The target is a bacterial YheU family protein.

Target sequence: MNGSREESAPPPPVEIPCDELSADALRGVVESFVLREGTDYGDREVPFEAKVEQVLRQLKRGEAQILFDPSTESVDVVVSRPAPRSGRHRGPG

Starting binder: PPPGYRTKSKKSIKKIADVINNTYADFRKDVEKAAKKAKGAKEAKAAARKLMKKFLKKARKNFPGPSLEMSSAMKLLKTLMRVTIALLN

In silico complex, binder last:
Amino acid sequence: MNGSREESAPPPPVEIPCDELSADALRGVVESFVLREGTDYGDREVPFEAKVEQVLRQLKRGEAQILFDPSTESVDVVVSRPAPRSGRHRGPG
Amino acid sequence: PPPGYRTKSKKSIKKIADVINNTYADFRKDVEKAAKKAKGAKEAKAAARKLMKKFLKKARKNFPGPSLEMSSAMKLLKTLMRVTIALLN
Repeated sequence: MNGSREESAPPPPVEIPCDELSADALRGVVESFVLREGTDYGDREVPFEAKVEQVLRQLKRGEAQILFDPSTESVDVVVSRPAPRSGRHRGPG
Repeated sequence: PPPGYRTKSKKSIKKIADVINNTYADFRKDVEKAAKKAKGAKEAKAAARKLMKKFLKKARKNFPGPSLEMSSAMKLLKTLMRVTIALLN
């Protein structure tokens, strides 16, 4: 019943892999996130363009994920936790 | 991840991305052209808002059908376009 949840509740946030987006779209997403965070965040030491490039690097390295919330029409970039128990460990005994 | 986060199917994600990718690059290109012709930032933003309406209508026509994927894609497109407009000099 994949469609029935959509009828009774607002759509959930959507994770969009950065690999699915064109370079222009990916930059737009990151600009949206940084602009919302940066205007009142007040980090005067880091220029807007440098923040955008930092977030782009994090996304391209797989260190962050794009989340879009259709109900609030907001784009978020959330840092991915390293090694979320996918079975990988260092193995020192 | 934030509360309420859910992963949609890969097919749904590709539909959303396809709408964005096919529309947003052309929008940015036309906004850049309009901004170069504009006499100032206010005129550039007004032209860009008209382009936003044009490209949202075009995207709806190119990807017809009522679906949550399309609704989500249109909202994301709108969000990206508004940011592009806000960043015009």

All structures and binding changes here are computed from modelled interfaces, not measured.

## Step 1: I20V and L87M

If you make I20V and L87M in this binder, predicted binding stays about level. Binder position 20, in helix 1, only grazes the target, at L21 and A25 as isoleucine and at A25 as valine. Near the binder's C terminus, methionine keeps the leucine's contacts with target E31 and F48 but misses L35. A few contacts fade elsewhere, including the salt bridge from binder R28 to target E31, at no evident cost. The starting design remains the parent.

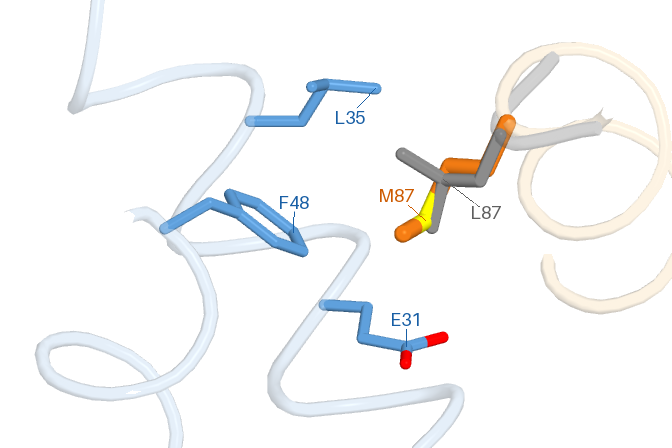
L87M beside target E31, L35 and F48, with the old side chain gray, the new one orange and target residues blue. The close-ups each come from a single predicted structure, whose polar contacts are dashed; the description keeps to bonds found in a majority of the models.

## Step 2: R28S and L80Y

With R28S and L80Y, the binder is expected to bind far less tightly, and both swaps are dropped. The variant cannot be placed reliably, so we have only the old contacts to go on. Serine gives up the charge that pairs with target E31, while tyrosine puts a large ring where L80, in helix 3, lies against target G28 and V29. Either could be responsible.

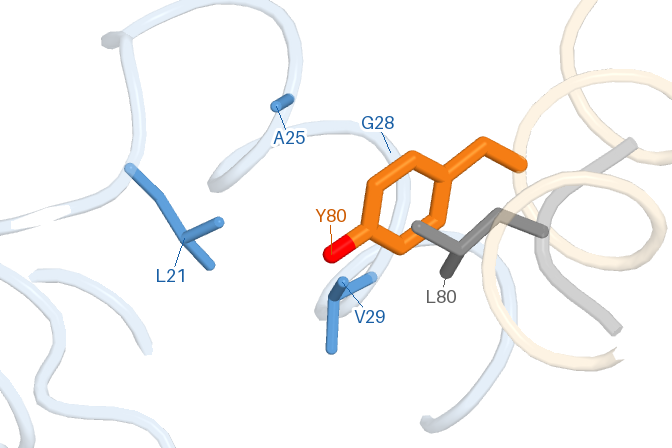
L80Y with target L21, A25, G28 and V29.

## Step 3: L76F

For the L76F variant, the predicted result is parity with the parent. The leucine rests against target F68, and the phenylalanine reaches further, to I16, V29 and V75 as well. This hydrophobic patch seems to have room for a ring, but the wider contact brings no clear benefit, and the binder keeps L76.

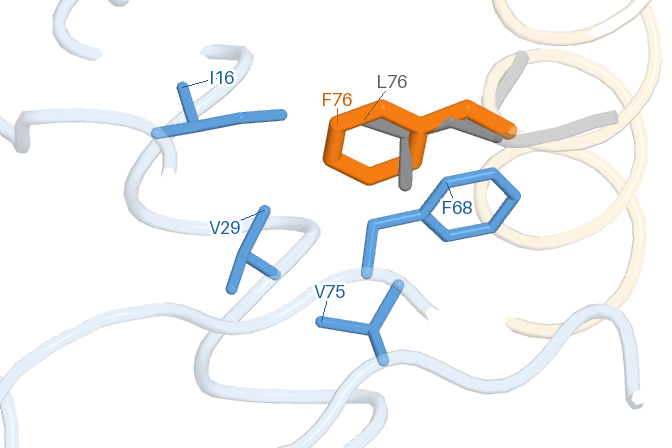
L76F among target I16, V29, F68 and V75.

## Step 4: L87Q

Next is L87Q; relative to the parent, modelled binding is essentially unchanged. Glutamine lets go of target L35 and F48 and just brushes E31. The binder shifts, bringing its S72 onto target F68 and its L76 onto target V29, while losing, among other contacts, a hydrogen bond from its N21 to target S22. The packing at position 87 looks dispensable, though the rearrangement may be compensating. The swap is not kept.

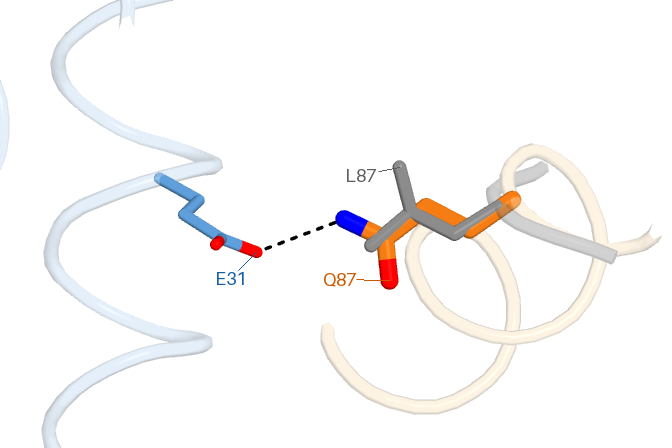
L87Q near target E31, with the old binder laid onto the new pose.

## Step 5: P2D and R82W

When P2D and R82W are introduced into the parent, predicted binding is weakened, so neither goes forward. Binder position 2 has no lasting contact as either residue. R82, however, forms a salt bridge with target E73, and tryptophan finds nothing to replace it. That loss is the likelier cause, although the new aspartate could also be unwelcome near an acidic target.

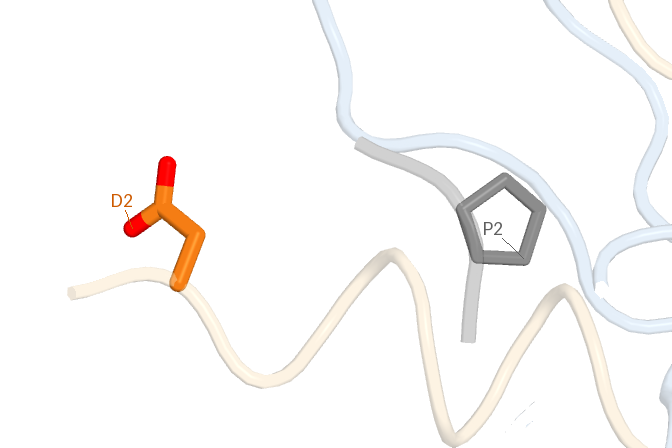
P2D, with the old binder laid onto the new pose and no target residue close enough to draw.

## Step 6: P2F

If you make P2F alone, computed binding stays put. Like the proline, the phenylalanine makes no stable contact with the target, and a hydrophobic side chain presumably offers little with nothing to bury it against. The parent stands.

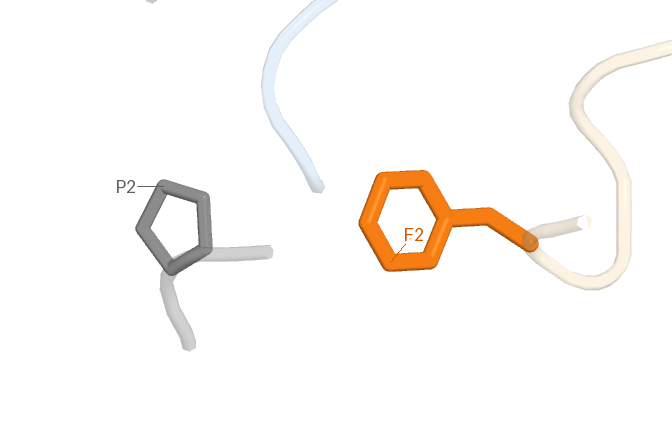
P2F, with the old binder superposed on the new pose and no target residue within drawing range.

## Step 7: N21D

With N21D, the binder is expected to bind much less tightly. In the parent, this helix 1 asparagine hydrogen-bonds to the backbone of target E20 and S22 and nestles against L21 and S22; with aspartate, no dependable pose emerges. The two side chains are nearly the same shape, which points to chemistry. Aspartate cannot donate a hydrogen bond to a backbone carbonyl, and it brings negative charge close to target E20 and D24. N21 stays.

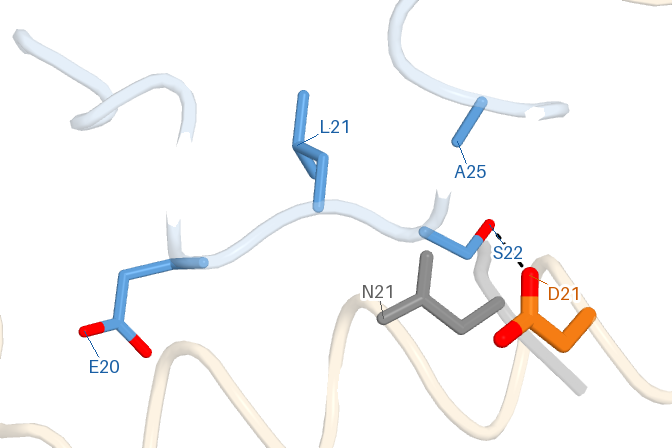
N21D with target E20, L21, S22 and A25.

## Step 8: I13R and L76I

For I13R together with L76I, the predicted result is a loss relative to the parent. Binder I13 sits on target P17, a nonpolar contact that arginine hardly maintains. At binder position 76, the branched isoleucine trades target F68 for I16. Helix 1 also loses contacts with target D24, G28 and E31, although binder L80 picks up target A25. Poorer packing at either swapped site could explain the drop, and both swaps are left behind.

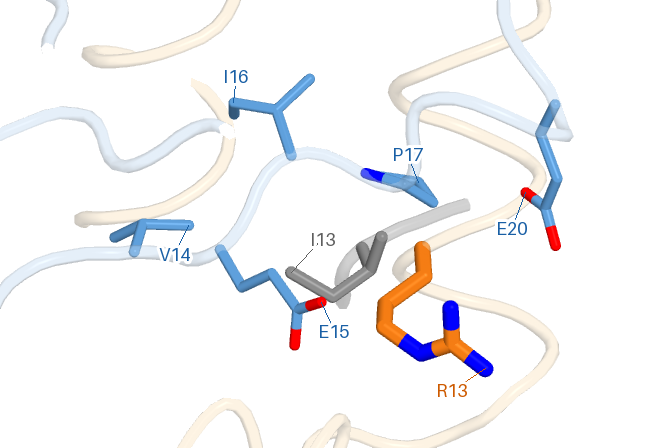
I13R alongside target V14, E15, I16, P17 and E20.

## Step 9: S71R

Now S71R; relative to the parent, predicted binding improves. Neither the serine nor the arginine holds a steady contact from this helix 3 position, so the contacts do not explain the gain. Longer-range attraction to the acidic target surface is one possibility. The S71R variant becomes the parent.

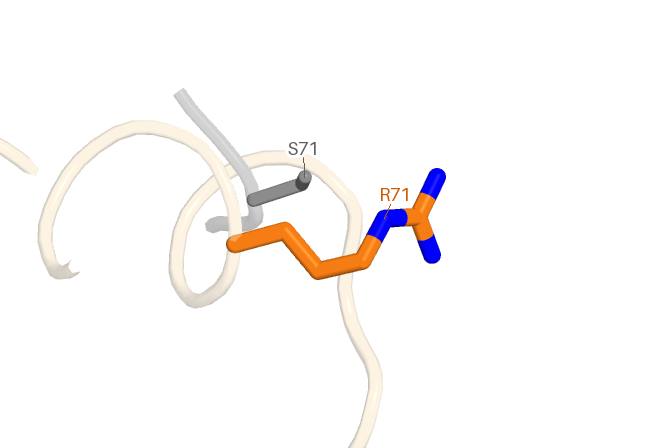
S71R, with no target residue near enough to be drawn.

## Step 10: Y5N and L80F

When Y5N and L80F go into the new parent, modelled binding is sharply weakened, and the variant has no convincing pose. In the parent, Y5 in the N-terminal loop lies on target P13 and L67, and L80 lies on target G28 and V29. Asparagine would shrink the first contact and phenylalanine might crowd the second, but this pair cannot separate those effects. Neither is kept.

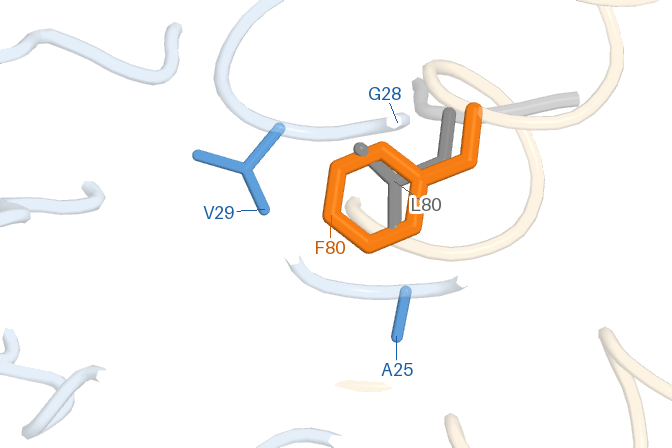
L80F with target A25, G28 and V29.

## Step 11: L80F

If you make L80F by itself, predicted binding again goes down steeply, with no reliable placement on the target. This swap is therefore enough to account for the previous result, whatever Y5N does. Binder L80 faces the target helix at G28, where the lack of a side chain allows a close approach. Leucine apparently fits that shallow space, while a rigid ring probably holds the helices apart, as the tyrosine in step 2 may also do. L80 is retained.

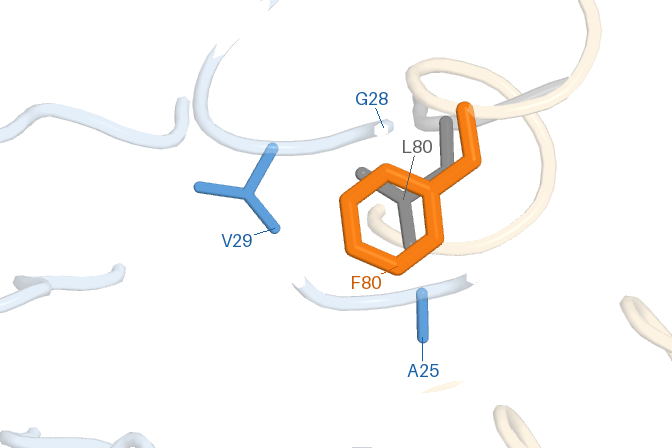
L80F as a single swap, facing target A25, G28 and V29.

## Step 12: I20G and L87I

With I20G and L87I, the binder is expected to bind far more weakly, and the parent is unchanged. There is no trustworthy pose to inspect. Binder L87 covers target E31, L35 and F48, but that position has already tolerated methionine and glutamine, so suspicion falls on the glycine. Although I20 only skims target L21 and A25, removing its side chain could loosen the binder's own packing and destabilize helix 1 right beside N21. The swap is not tested alone, so this remains an inference.

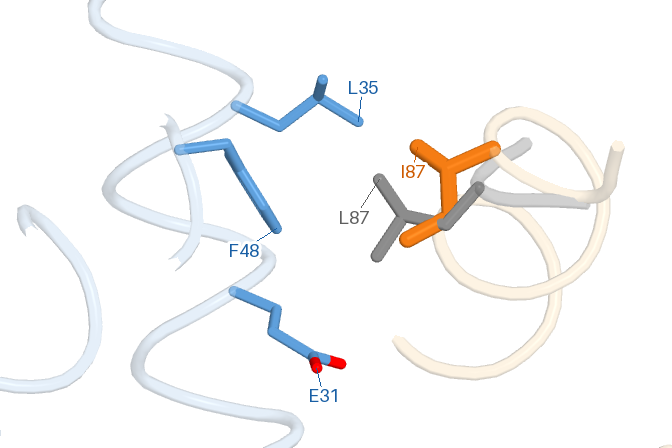
L87I near target E31, L35 and F48, with the variant laid onto the earlier design's pose.

## Step 13: S72I and L87P

For S72I with L87P, the predicted result is a large gain over the parent. Binder S72 only brushes target F68 and P70, whereas isoleucine settles against V14 and F68, giving those nonpolar side chains a matching partner. Proline at binder position 87 gives up the contacts with target E31, L35 and F48.

The binder also shifts. Its R28 forms a salt bridge with target D24, its R71 forms one with target E73, and its L68 meets target P70. In exchange, binder K75 leaves target P70, L76 leaves target F68, and T79 loses its hydrogen bond to the backbone of target E73. The new packing at 72 is the natural explanation, but this step alone cannot assign the credit. Both swaps join S71R in the parent.

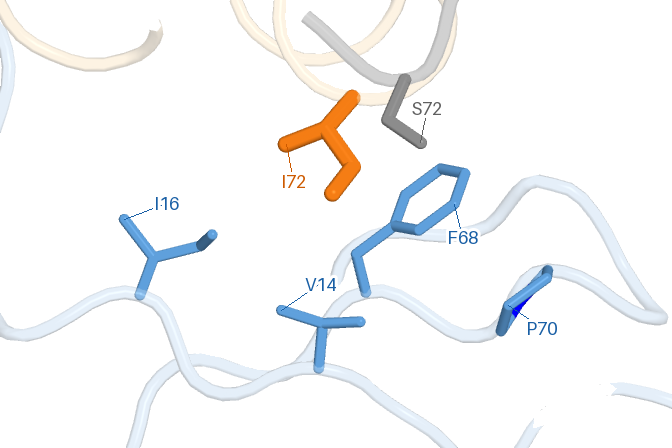
S72I with target V14, I16, F68 and P70.

## Step 14: R6A

Turning to R6A, computed binding holds at about the parent's level. The arginine, in the binder's N-terminal loop, makes only glancing contact with target E15, and alanine rests on target P12 instead. Neither contact seems to count for much, and the swap is not adopted.

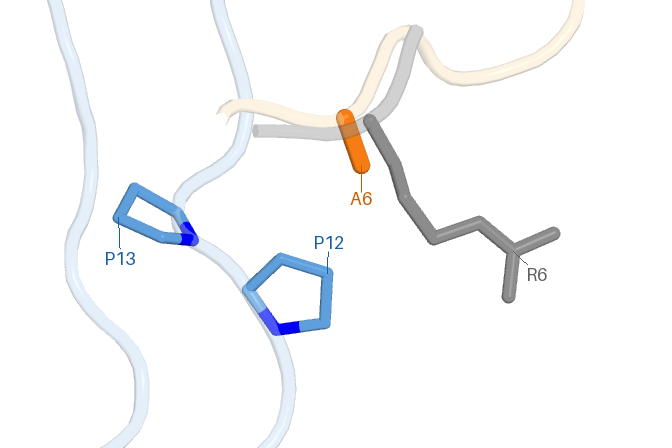
R6A next to target P12 and P13.

## Step 15: I20V and P87L

When I20V and P87L are introduced, predicted binding is left essentially unchanged. Valine keeps a light touch on target L21 and loses A25, while the restored leucine just reaches target E31, L35 and F48. As in step 1, a smaller aliphatic residue seems adequate at binder position 20. The parent carries on without either swap.

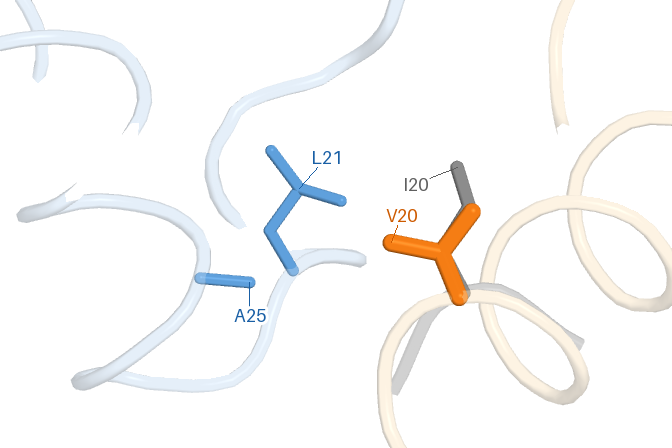
I20V with target L21 and A25.

## Step 16: K8L

If you make K8L, modelled binding stays where it is. In this parent the lysine has no persistent contact, and leucine gains one with target V14. The added contact brings no clear reward, perhaps because it comes from a loop or because binder I72 already covers part of that valine. K8 remains.

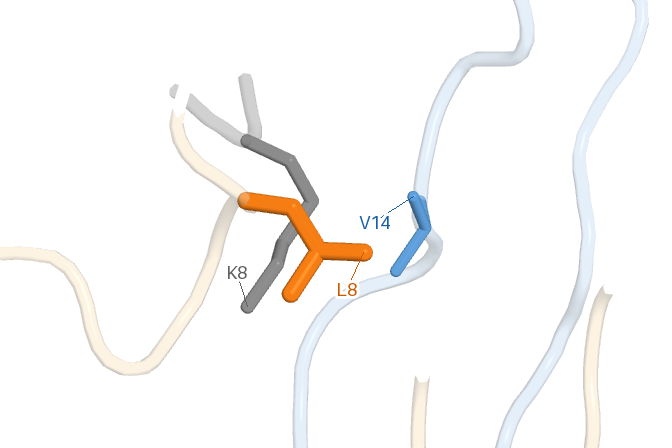
K8L beside target V14.

## Step 17: P87L

With P87L alone, the binder is expected to bind about as tightly as the parent, which is retained. Leucine recovers the packing on target E31, L35 and F48 that proline lacks, to no clear effect. This also separates the swaps of step 13: the gain survives without the proline, so the credit goes to S72I.

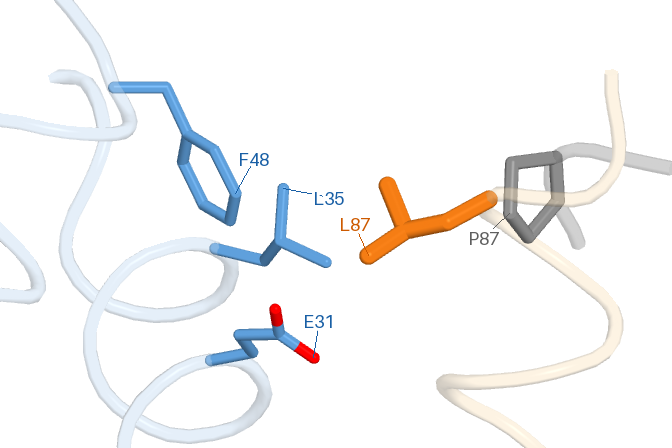
P87L with target E31, L35 and F48.

## What the target wants

The best design of the series carries S71R, S72I and L87P. It is predicted to bind far better than the start, and its interface is modelled with confidence.

Final binder: PPPGYRTKSKKSIKKIADVINNTYADFRKDVEKAAKKAKGAKEAKAAARKLMKKFLKKARKNFPGPSLEMRIAMKLLKTLMRVTIAPLN

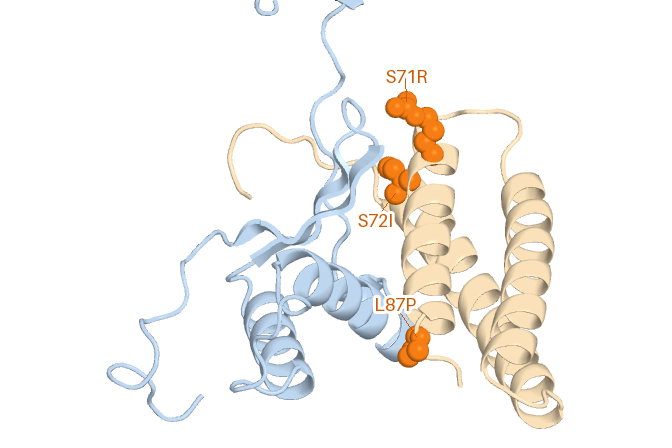
The whole final complex, with the target pale blue, the binder pale orange and the side chains that differ from the start as orange spheres.

The predictions favor a binder that grips with helices 1 and 3. On helix 1, they want asparagine at 21 to hydrogen-bond to the backbone of target E20 and S22, apparently supported by isoleucine or valine at 20. Around it, binder I13, A17 and Y24 lie along the target from P17 to A25, and binder R28 pairs with target D24.

On helix 3, they favor hydrophobic side chains sized to each site: isoleucine at 72 against target V14 and F68, leucine at 76 against target I16 and V75, and leucine at 80 over target G28 and V29, with V83 resting on target E31 and S32. Phenylalanine is tolerated at 76, at least in the starting design. Positive charge near target E73 also appears welcome, with the salt bridge coming from binder R82 at the start and R71 at the end.

The predictions argue most clearly against aspartate at binder position 21 and an aromatic ring at 80. Glycine at 20, arginine at 13, isoleucine at 76 and tryptophan at 82 are suspect too, though only from paired swaps. Binder loop positions 2, 6, 8 and 87 show no predicted benefit from the swaps tried, even where a contact is added, so the modelled advantage lies in well-fitted packing and matched polar groups along the two helices.